The target was prophage pi2 protein 38. Its binding site consisted mainly of two helical stretches, bordered by loops.

Target sequence: MKLSEFAAVMNELGIPCRYRQFRKGEKPKPPYAVYYQDGEDNLNADNEAYHTIKSVTVELITDKKNEALEDTLKSLFNQNKLFFEFSDEMYIESEGLYQVIYDVSLI

Starting antibody Fv: VH: QVELVQSGAEVKKPGESLKISCKGSGYNSNHHNIGWVRQAPGKGLEWMGIILMVMLNTRYSPSFQGQVTISADKSISTAYLQWSSLKASDTAMYYCATRYVGRKYLDYWGQGTLVTVSS VL: DIALTQPASVSGSPGQSITISCTGTSSDPRLIDYISWYQQHPGKAPKLMIYDVSNRPSGVSNRFSGSKSGNTASLTISGLQAEDEADYYCSSLEKSTLETVFGGGTKLTVL

Structure prediction before any mutation:
Amino acid sequence: MKLSEFAAVMNELGIPCRYRQFRKGEKPKPPYAVYYQDGEDNLNADNEAYHTIKSVTVELITDKKNEALEDTLKSLFNQNKLFFEFSDEMYIESEGLYQVIYDVSLI
Amino acid sequence: QVELVQSGAEVKKPGESLKISCKGSGYNSNHHNIGWVRQAPGKGLEWMGIILMVMLNTRYSPSFQGQVTISADKSISTAYLQWSSLKASDTAMYYCATRYVGRKYLDYWGQGTLVTVSS
Amino acid sequence: DIALTQPASVSGSPGQSITISCTGTSSDPRLIDYISWYQQHPGKAPKLMIYDVSNRPSGVSNRFSGSKSGNTASLTISGLQAEDEADYYCSSLEKSTLETVFGGGTKLTVL
Repeated sequence: MKLSEFAAVMNELGIPCRYRQFRKGEKPKPPYAVYYQDGEDNLNADNEAYHTIKSVTVELITDKKNEALEDTLKSLFNQNKLFFEFSDEMYIESEGLYQVIYDVSLI
Repeated sequence: QVELVQSGAEVKKPGESLKISCKGSGYNSNHHNIGWVRQAPGKGLEWMGIILMVMLNTRYSPSFQGQVTISADKSISTAYLQWSSLKASDTAMYYCATRYVGRKYLDYWGQGTLVTVSS
Repeated sequence: DIALTQPASVSGSPGQSITISCTGTSSDPRLIDYISWYQQHPGKAPKLMIYDVSNRPSGVSNRFSGSKSGNTASLTISGLQAEDEADYYCSSLEKSTLETVFGGGTKLTVL
């Protein structure tokens, strides 16, 4: 799956969503999401890469814990047959925001 | 079992307002988005738009942007389609239907609401 | 710019097989990969018959099958019965806008 195709999947969530970061002055009110490629694994056969797997980090930003939105995002991944793992949850004290992080594999 | 029950048939005059409803049951409302489909008499199906239920935001077909308002009340599992000023060309059958988040098809349909607009 | 083209009508005799085509005219080549088919009897709501090209929902007869080749999806009805006489719509989702797209519909007549 190309990153442009993954962008379309994220758009189905219906909240503001951008690659890596929002432009300065365009940061929306929560909830919003960002995603970025942070790795790439090659499954090699013989003398060339046989398969390329993109590692994409997805960050869901909310102003309070929102399990309904998290469950909807996971359902969206499942319906598009995307492997994902919960990575971490952080509370950003200075912003008053929750950050929920998923690792998603694009094959 | 998912069920969508729409409000009854309406007979209106041009210029009148109208709000029709679609009440859902048997599903998690956050994952079943509600779309609206128009079918003019003897004509095909036309996509109007959808409300994404988790955050209650809407996406309209360009042909219907600014012509109708799609909304919902999650506390009673009900979506709405409304006009501020009806036209005779709004005479049609209106269906609500569910699209599960991440799916590409409409799996459950309401029975339809016939709206007739005439002088 | 986004269209699904269907024949206006098709006909067949009881017991025959018929095929209804749905041809895509979109810049998104994946439009045909997500074709669904709806059956609509007069005065009734549409019913989902096929999703994601070839999958049948529970309760839909195995006489209904879906396939694709190139930029064309097909609904095939085998063992045609009088109750199959209805309008049939193909449909898909435009991912960038989240719009559902419908074909123009095909009236199936059973002679």

Residues are numbered sequentially along each chain, not by an antibody convention. Nothing here was measured; all structures and outcomes are computed predictions.

In the starting model, heavy-chain CDR-H3 lay against target T72, S75, L76, Q79 and N80 on one helix and reached E12 on the other. Heavy-chain CDR-H1 met target T72, while CDR-H2 spanned target N11, G14, P31, L69 and T72. The light-chain loops engaged target E5, A8, N11 and E12. Each step edited the parent sequence, meaning the best design up to that point, and was compared with it.

## Step 1: Heavy-chain Y100, light-chain L98

For heavy-chain Y100->H with light-chain L98->F, predicted binding worsened greatly. Y100 had hydrogen-bonded to target S75 and rested against Q79, while L98 had leaned on target E12. The variant could not be placed reliably on the target, so its contacts and the role of each edit remained unknown. Both edits were discarded.

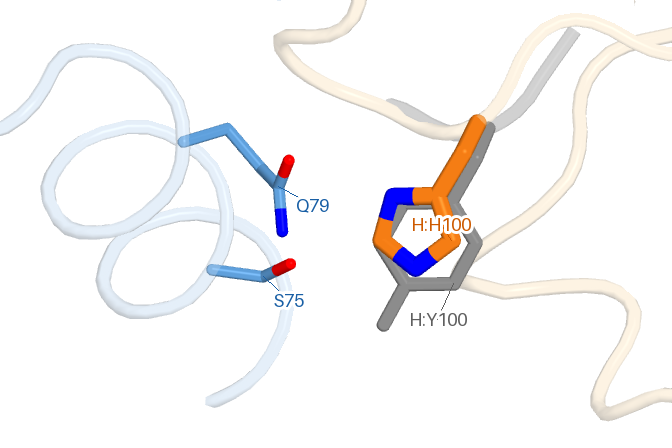
Heavy-chain Y100->H beside target S75 and Q79, with the old side chain in gray, the new one in orange and target residues in blue. These views use one predicted model apiece and draw its polar contacts as dashes; the text follows the consensus of the predictions, so the two can differ.

## Step 2: Light-chain E94

The predicted affinity of the light-chain E94->D variant came out about even with the parent sequence. Neither acidic residue made a persistent target contact from this CDR-L3 position, so shortening the side chain probably mattered little to the interface. E94 was retained.

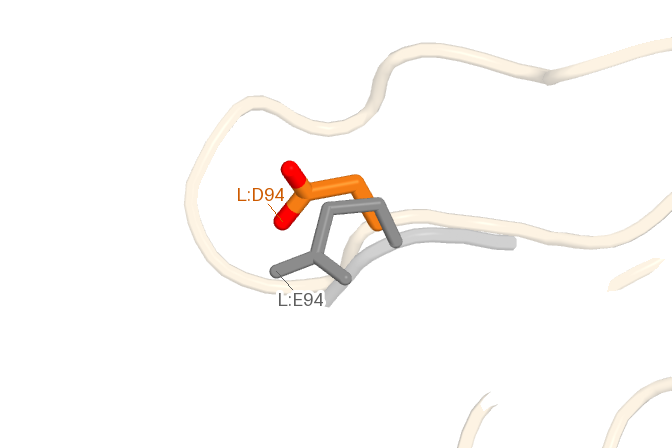
Light-chain E94->D, with no target residue near enough to be drawn.

## Step 3: Light-chain S96

The computed effect of light-chain S96->L was improved target engagement. Serine and leucine both hydrogen-bonded to target N11 through the CDR-L3 backbone, an interaction that needs no side-chain hydroxyl. The contacts did not explain the gain. L96 entered the parent sequence.

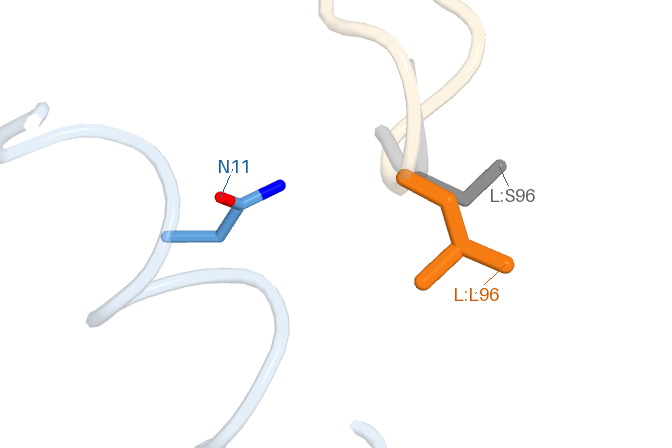
Light-chain S96->L beside target N11.

## Step 4: Heavy-chain V54

With heavy-chain V54->E, the target was expected to be held more weakly. In CDR-H2, valine had nestled against target A68, L69 and T72, whereas glutamate kept only L69. A longer, charged side chain probably suited this largely nonpolar patch poorly. Heavy-chain L52 gained contact with target G14, but light-chain K95 lost target A8 and light-chain L96 lost its bond to target N11. The edit was dropped.

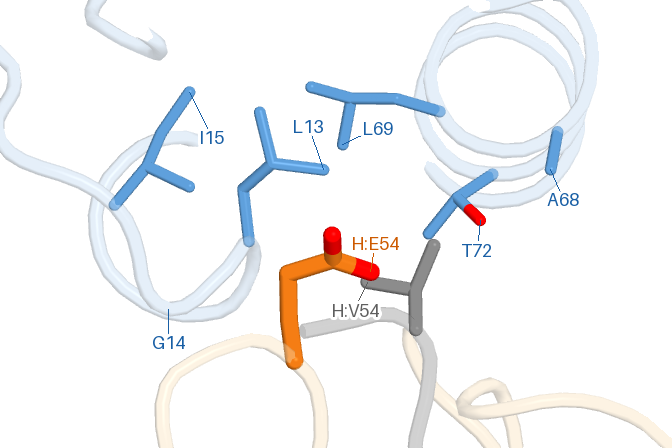
Heavy-chain V54->E among target residues including A68, L69 and T72.

## Step 5: Heavy-chain V101 and R103

Heavy-chain V101->L and R103->Q together left the antibody binding less tightly in the prediction. Leucine kept valine's contacts with target T72 and L76 and added S75, but glutamine only grazed target Q79, to which arginine had hydrogen-bonded.

Although heavy-chain H31 gained a hydrogen bond to target T72, heavy-chain Y100 lost its bond to target S75 and heavy-chain K104 its salt bridge to target E12. Disruption of these polar CDR-H3 contacts may have outweighed the gains. Neither edit was isolated, and neither was kept.

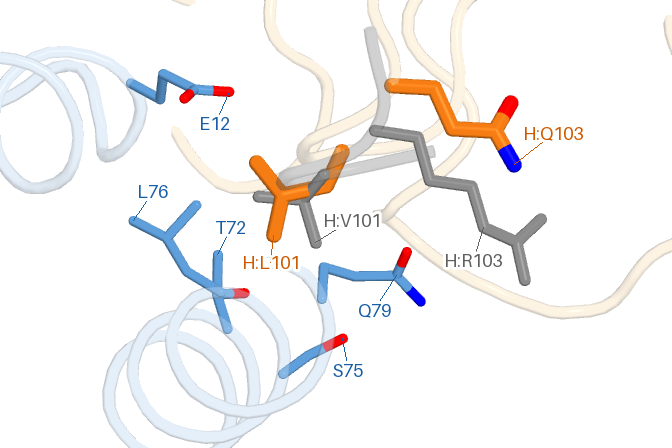
Heavy-chain V101->L and R103->Q with target E12, T72, S75, L76 and Q79.

## Step 6: Heavy-chain L52 and V54

Heavy-chain L52->F with V54->I seemed to hurt predicted binding. Phenylalanine settled against target G14, where leucine had only brushed E12 and G14. Isoleucine kept target L69 but lost A68 and T72, suggesting a poorer fit against the helix.

New contacts joined heavy-chain H31 to target T72, heavy-chain M55 to target I15 and light-chain L98 to target N11, evidently without compensating. The parent sequence stood.

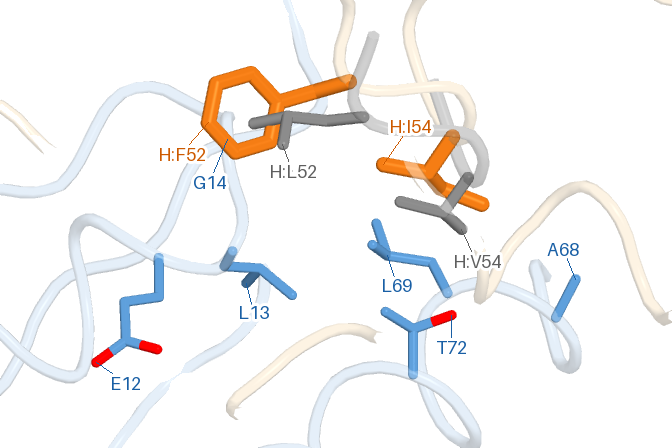
Heavy-chain L52->F and V54->I near target E12, G14, A68, L69 and T72.

## Step 7: Heavy-chain M55

For heavy-chain M55->E, predicted binding improved. Methionine had lain against target P31 and L69; glutamate lay against I15 and P31 and hydrogen-bonded to N66. Its methylene groups apparently preserved nonpolar contact while its carboxylate offered a much stronger hydrogen-bond acceptor. Heavy-chain N57 lost its bond to the target G14 backbone, but E55 was carried forward.

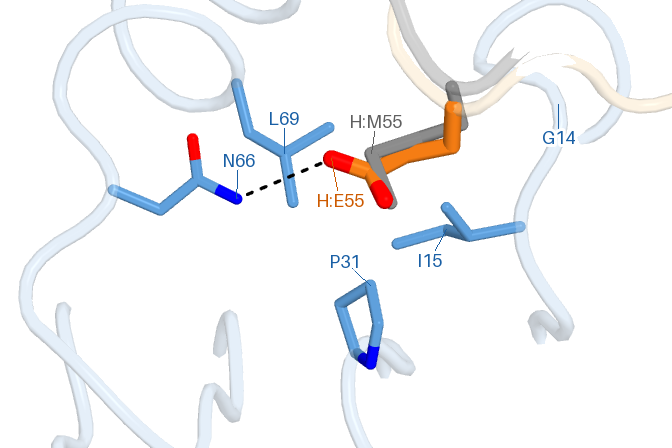
Heavy-chain M55->E with target G14, I15, P31, N66 and L69.

## Step 8: Light-chain E99

Set against the parent sequence, the light-chain E99->Y variant came out roughly level in computed affinity. Neither residue engaged the target consistently, which may explain why exchanging a charge for an aromatic ring mattered so little. E99 stayed.

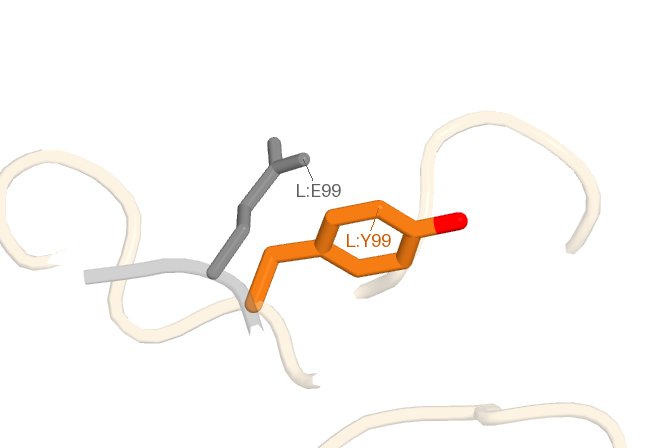
Light-chain E99->Y, with no target residue within drawing distance.

## Step 9: Heavy-chain H32, light-chain K95

The joint effect of heavy-chain H32->N and light-chain K95->V was stronger predicted engagement. Heavy-chain position 32 made no lasting target contact before or after. Light-chain V95 kept lysine's contact with target A8 and added a backbone hydrogen bond to target N11. A compact nonpolar residue plausibly suited the alanine surface, although the gain could not be assigned to either edit alone. Both joined the parent sequence.

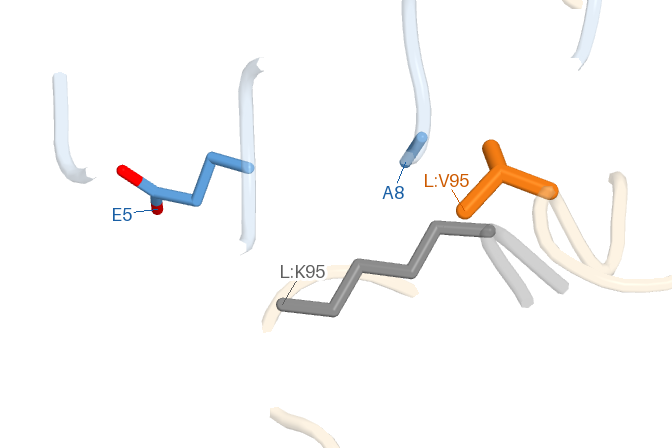
Light-chain K95->V beside target E5 and A8.

## Step 10: Heavy-chain E55 and Y100

With heavy-chain E55->M and Y100->L, the target was predicted to be held far more weakly. Methionine still touched target I15 and P31, and leucine still touched target Q79, but their predecessors' hydrogen bonds to target N66 and S75 disappeared. Removing these polar groups was a likely cause.

Heavy-chain V54 also lost target A68 and T72, while heavy-chain H31 traded target S75 for contact with D71 and hydrogen bonding to T72. The pair was rejected.

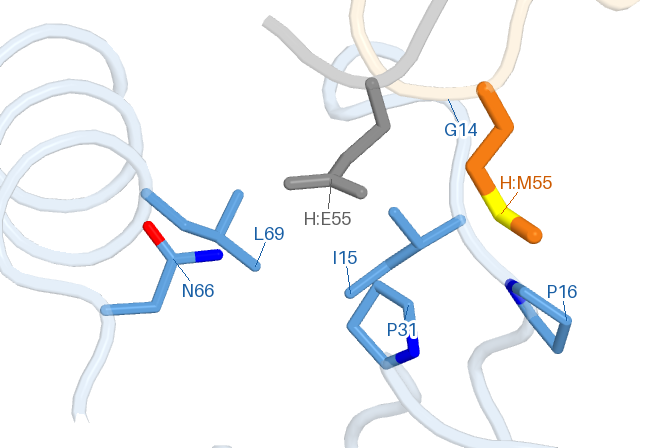
Heavy-chain E55->M among target residues including I15, P31 and N66.

## Step 11: Heavy-chain G102, light-chain T97

Heavy-chain G102->N with light-chain T97->S left the modelled antibody binding less tightly. Glycine had only skimmed the target, whereas asparagine met target L76 and Q79, hydrogen-bonded to N80 and bonded through its backbone to E12. Light-chain position 97 stayed in marginal contact with target N11.

Heavy-chain H31, N57 and V101 also made new contacts, but heavy-chain H31, V54 and R59 lost those with target S75, T72 and G14, respectively. Filling the space beside glycine may have shifted the wider interface, though the contacts gave no clear explanation. Neither edit was kept.

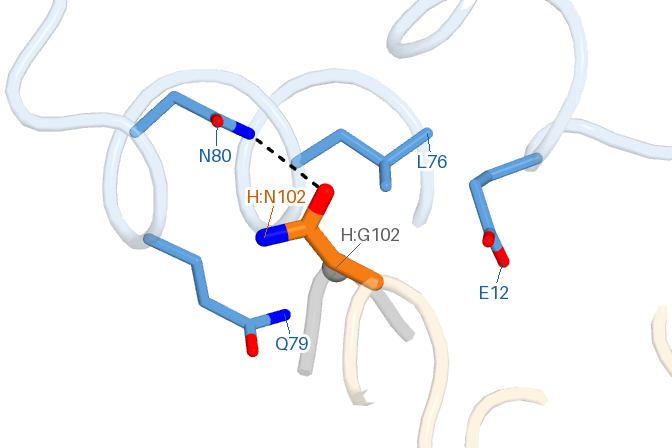
Heavy-chain G102->N with target E12, L76, Q79 and N80.

## Step 12: Light-chain R30

The light-chain R30->K edit seemed to do little to predicted binding. In CDR-L1, arginine had only glancing contact with target E5 and A8 in the parent sequence, while lysine formed a salt bridge with E5. An ion pair at the interface rim may scarcely repay the cost of displacing water. R30 remained.

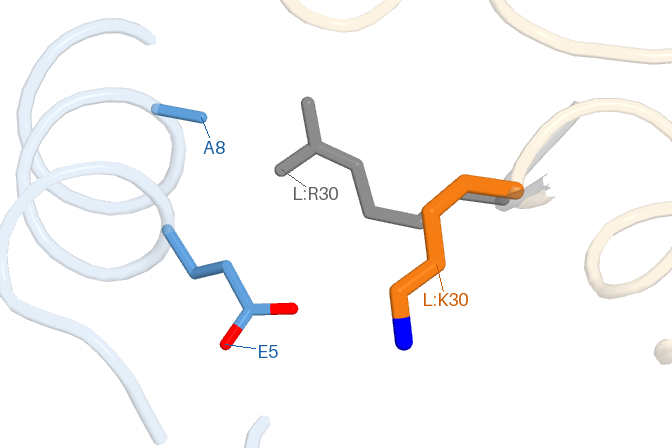
Light-chain R30->K beside target E5 and A8.

## Step 13: Heavy-chain V54

For heavy-chain V54->W, predicted binding deteriorated sharply. Valine had fitted against target A68, L69 and T72, but the tryptophan variant yielded no dependable bound arrangement. The indole ring was probably too large for the space beside this helix. The edit was discarded.

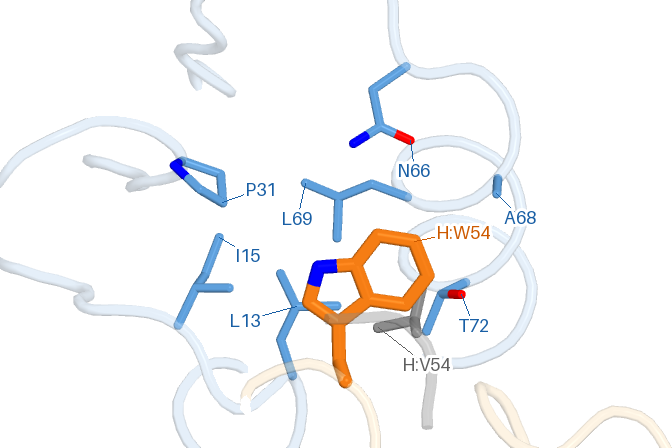
Heavy-chain V54->W among target residues including I15, A68, L69 and T72.

## Step 14: Heavy-chain V54, light-chain L96

The variant carrying heavy-chain V54->L and light-chain L96->F fell behind the parent sequence in predicted affinity. L54 preserved the contacts with target A68, L69 and T72, and F96 kept the backbone bond to target N11 while reaching A8.

Heavy-chain N57, G102 and K104 gained hydrogen bonds, but heavy-chain E55 and R59 lost theirs to target N66 and G14, and heavy-chain H31 left target S75. Added bulk at either position may have displaced neighbouring contacts. Both edits were dropped.

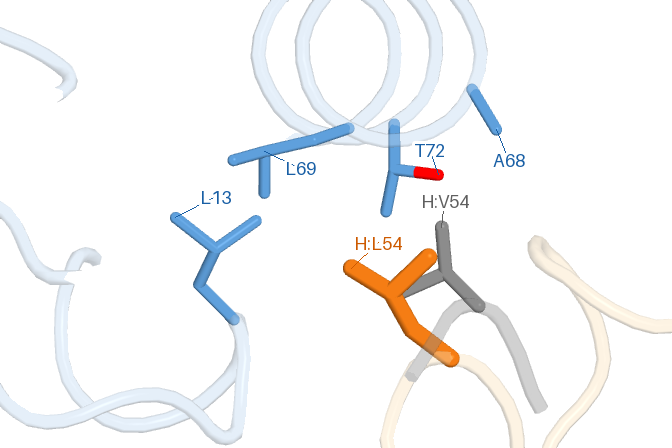
Heavy-chain V54->L with target L13, A68, L69 and T72.

## Step 15: Heavy-chain V54 and K104

The computed effect of heavy-chain V54->Y with K104->N was greatly reduced engagement. No trustworthy complex emerged, so the new contacts were unknown. Tyrosine may have crowded valine's site on target A68, L69 and T72, and neutral asparagine could not reproduce lysine's salt bridge to target E12. Either could have contributed, and the parent sequence was unchanged.

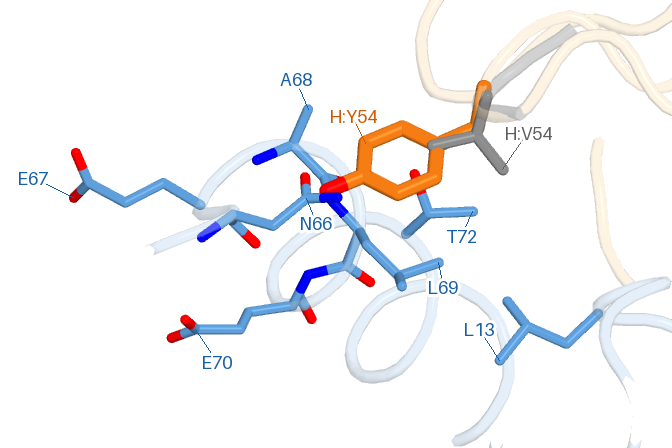
Heavy-chain V54->Y, laid onto the pose of the parent sequence, near target N66, A68, L69 and T72.

## Step 16: Heavy-chain R103

With heavy-chain R103->T, the target was expected to be held about equally tightly. Arginine had lain along target Q79 and hydrogen-bonded to it, whereas threonine merely brushed target E12 and Q79. Heavy-chain N57 gained contact with target G14, and the heavy-chain G102 backbone bonded to target E12. These gains may have offset the loss, or the arginine contact may have contributed little. R103 was retained.

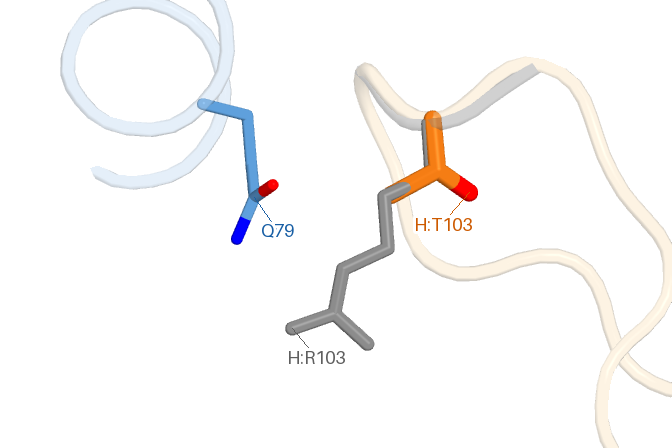
Heavy-chain R103->T beside target Q79.

## Step 17: Heavy-chain E55, light-chain V95

Heavy-chain E55->M with light-chain V95->I left the antibody with weaker predicted binding. Methionine kept target I15 and P31 but lacked the hydrogen bond to N66; isoleucine kept target A8 but lacked the backbone bond to N11. These losses plausibly explained the decline, consistent with glutamate's advantage in step 7.

Heavy-chain V54 also lost target A68, and heavy-chain R59 switched from target G14 to N11 as heavy-chain N57 took up G14. Neither edit was adopted.

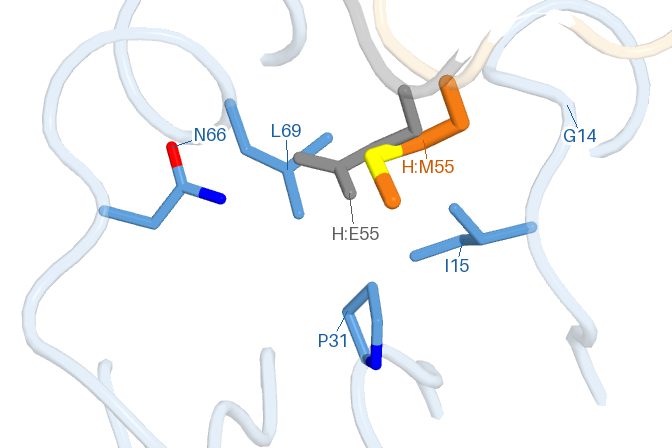
Heavy-chain E55->M near target G14, I15, P31, N66 and L69.

## Final design and target preferences

The best design was the one formed in step 9, carrying heavy-chain H32->N and M55->E with light-chain K95->V and S96->L. Its predicted binding was far better than the starting antibody's, and its interface was modelled with confidence.

Final sequence: VH: QVELVQSGAEVKKPGESLKISCKGSGYNSNHNNIGWVRQAPGKGLEWMGIILMVELNTRYSPSFQGQVTISADKSISTAYLQWSSLKASDTAMYYCATRYVGRKYLDYWGQGTLVTVSS VL: DIALTQPASVSGSPGQSITISCTGTSSDPRLIDYISWYQQHPGKAPKLMIYDVSNRPSGVSNRFSGSKSGNTASLTISGLQAEDEADYYCSSLEVLTLETVFGGGTKLTVL

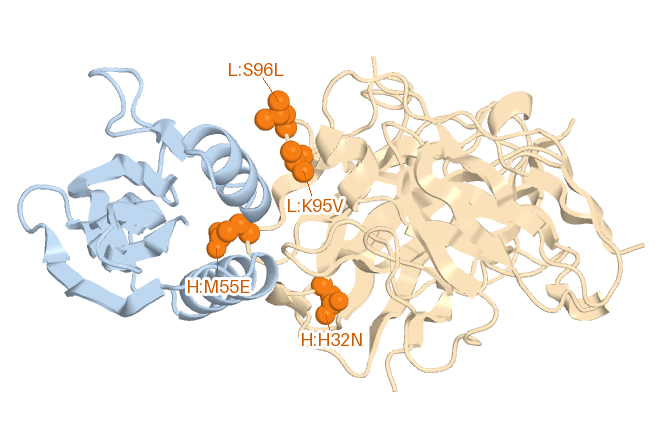
The whole final complex, with the target in pale blue, the binder in pale orange and side chains that differ from the start as orange spheres.

In CDR-H2, the predictions favored a small nonpolar residue beside a hydrogen-bond acceptor: heavy-chain V54 against target A68, L69 and T72, and heavy-chain E55 across target I15 and P31 to N66. Heavy-chain R59 bonded to the target G14 backbone, and heavy-chain H31 in CDR-H1 covered target T72 and S75.

In CDR-H3, the favored design kept heavy-chain Y100 as a hydrogen-bonding aromatic at target S75 and Q79, V101 as a compact hydrophobe at target T72 and L76, and K104 as a positive charge opposite target E12. Evidence for these residues, and for heavy-chain G102, came only from paired edits. The favored light-chain residues were aliphatic: V95 met target A8, the V95 and L96 backbones bonded to target N11, and L98 rested on target E12. Light-chain positions 30, 94 and 99 and heavy-chain position 103 tolerated the single edits tried without benefit.

The predictions argued against charge or extra bulk at heavy-chain position 54, especially an aromatic ring, and against removing the polar groups that reached target N66, S75 and E12. They also disfavored larger side chains that gained local contacts while established ones were lost elsewhere.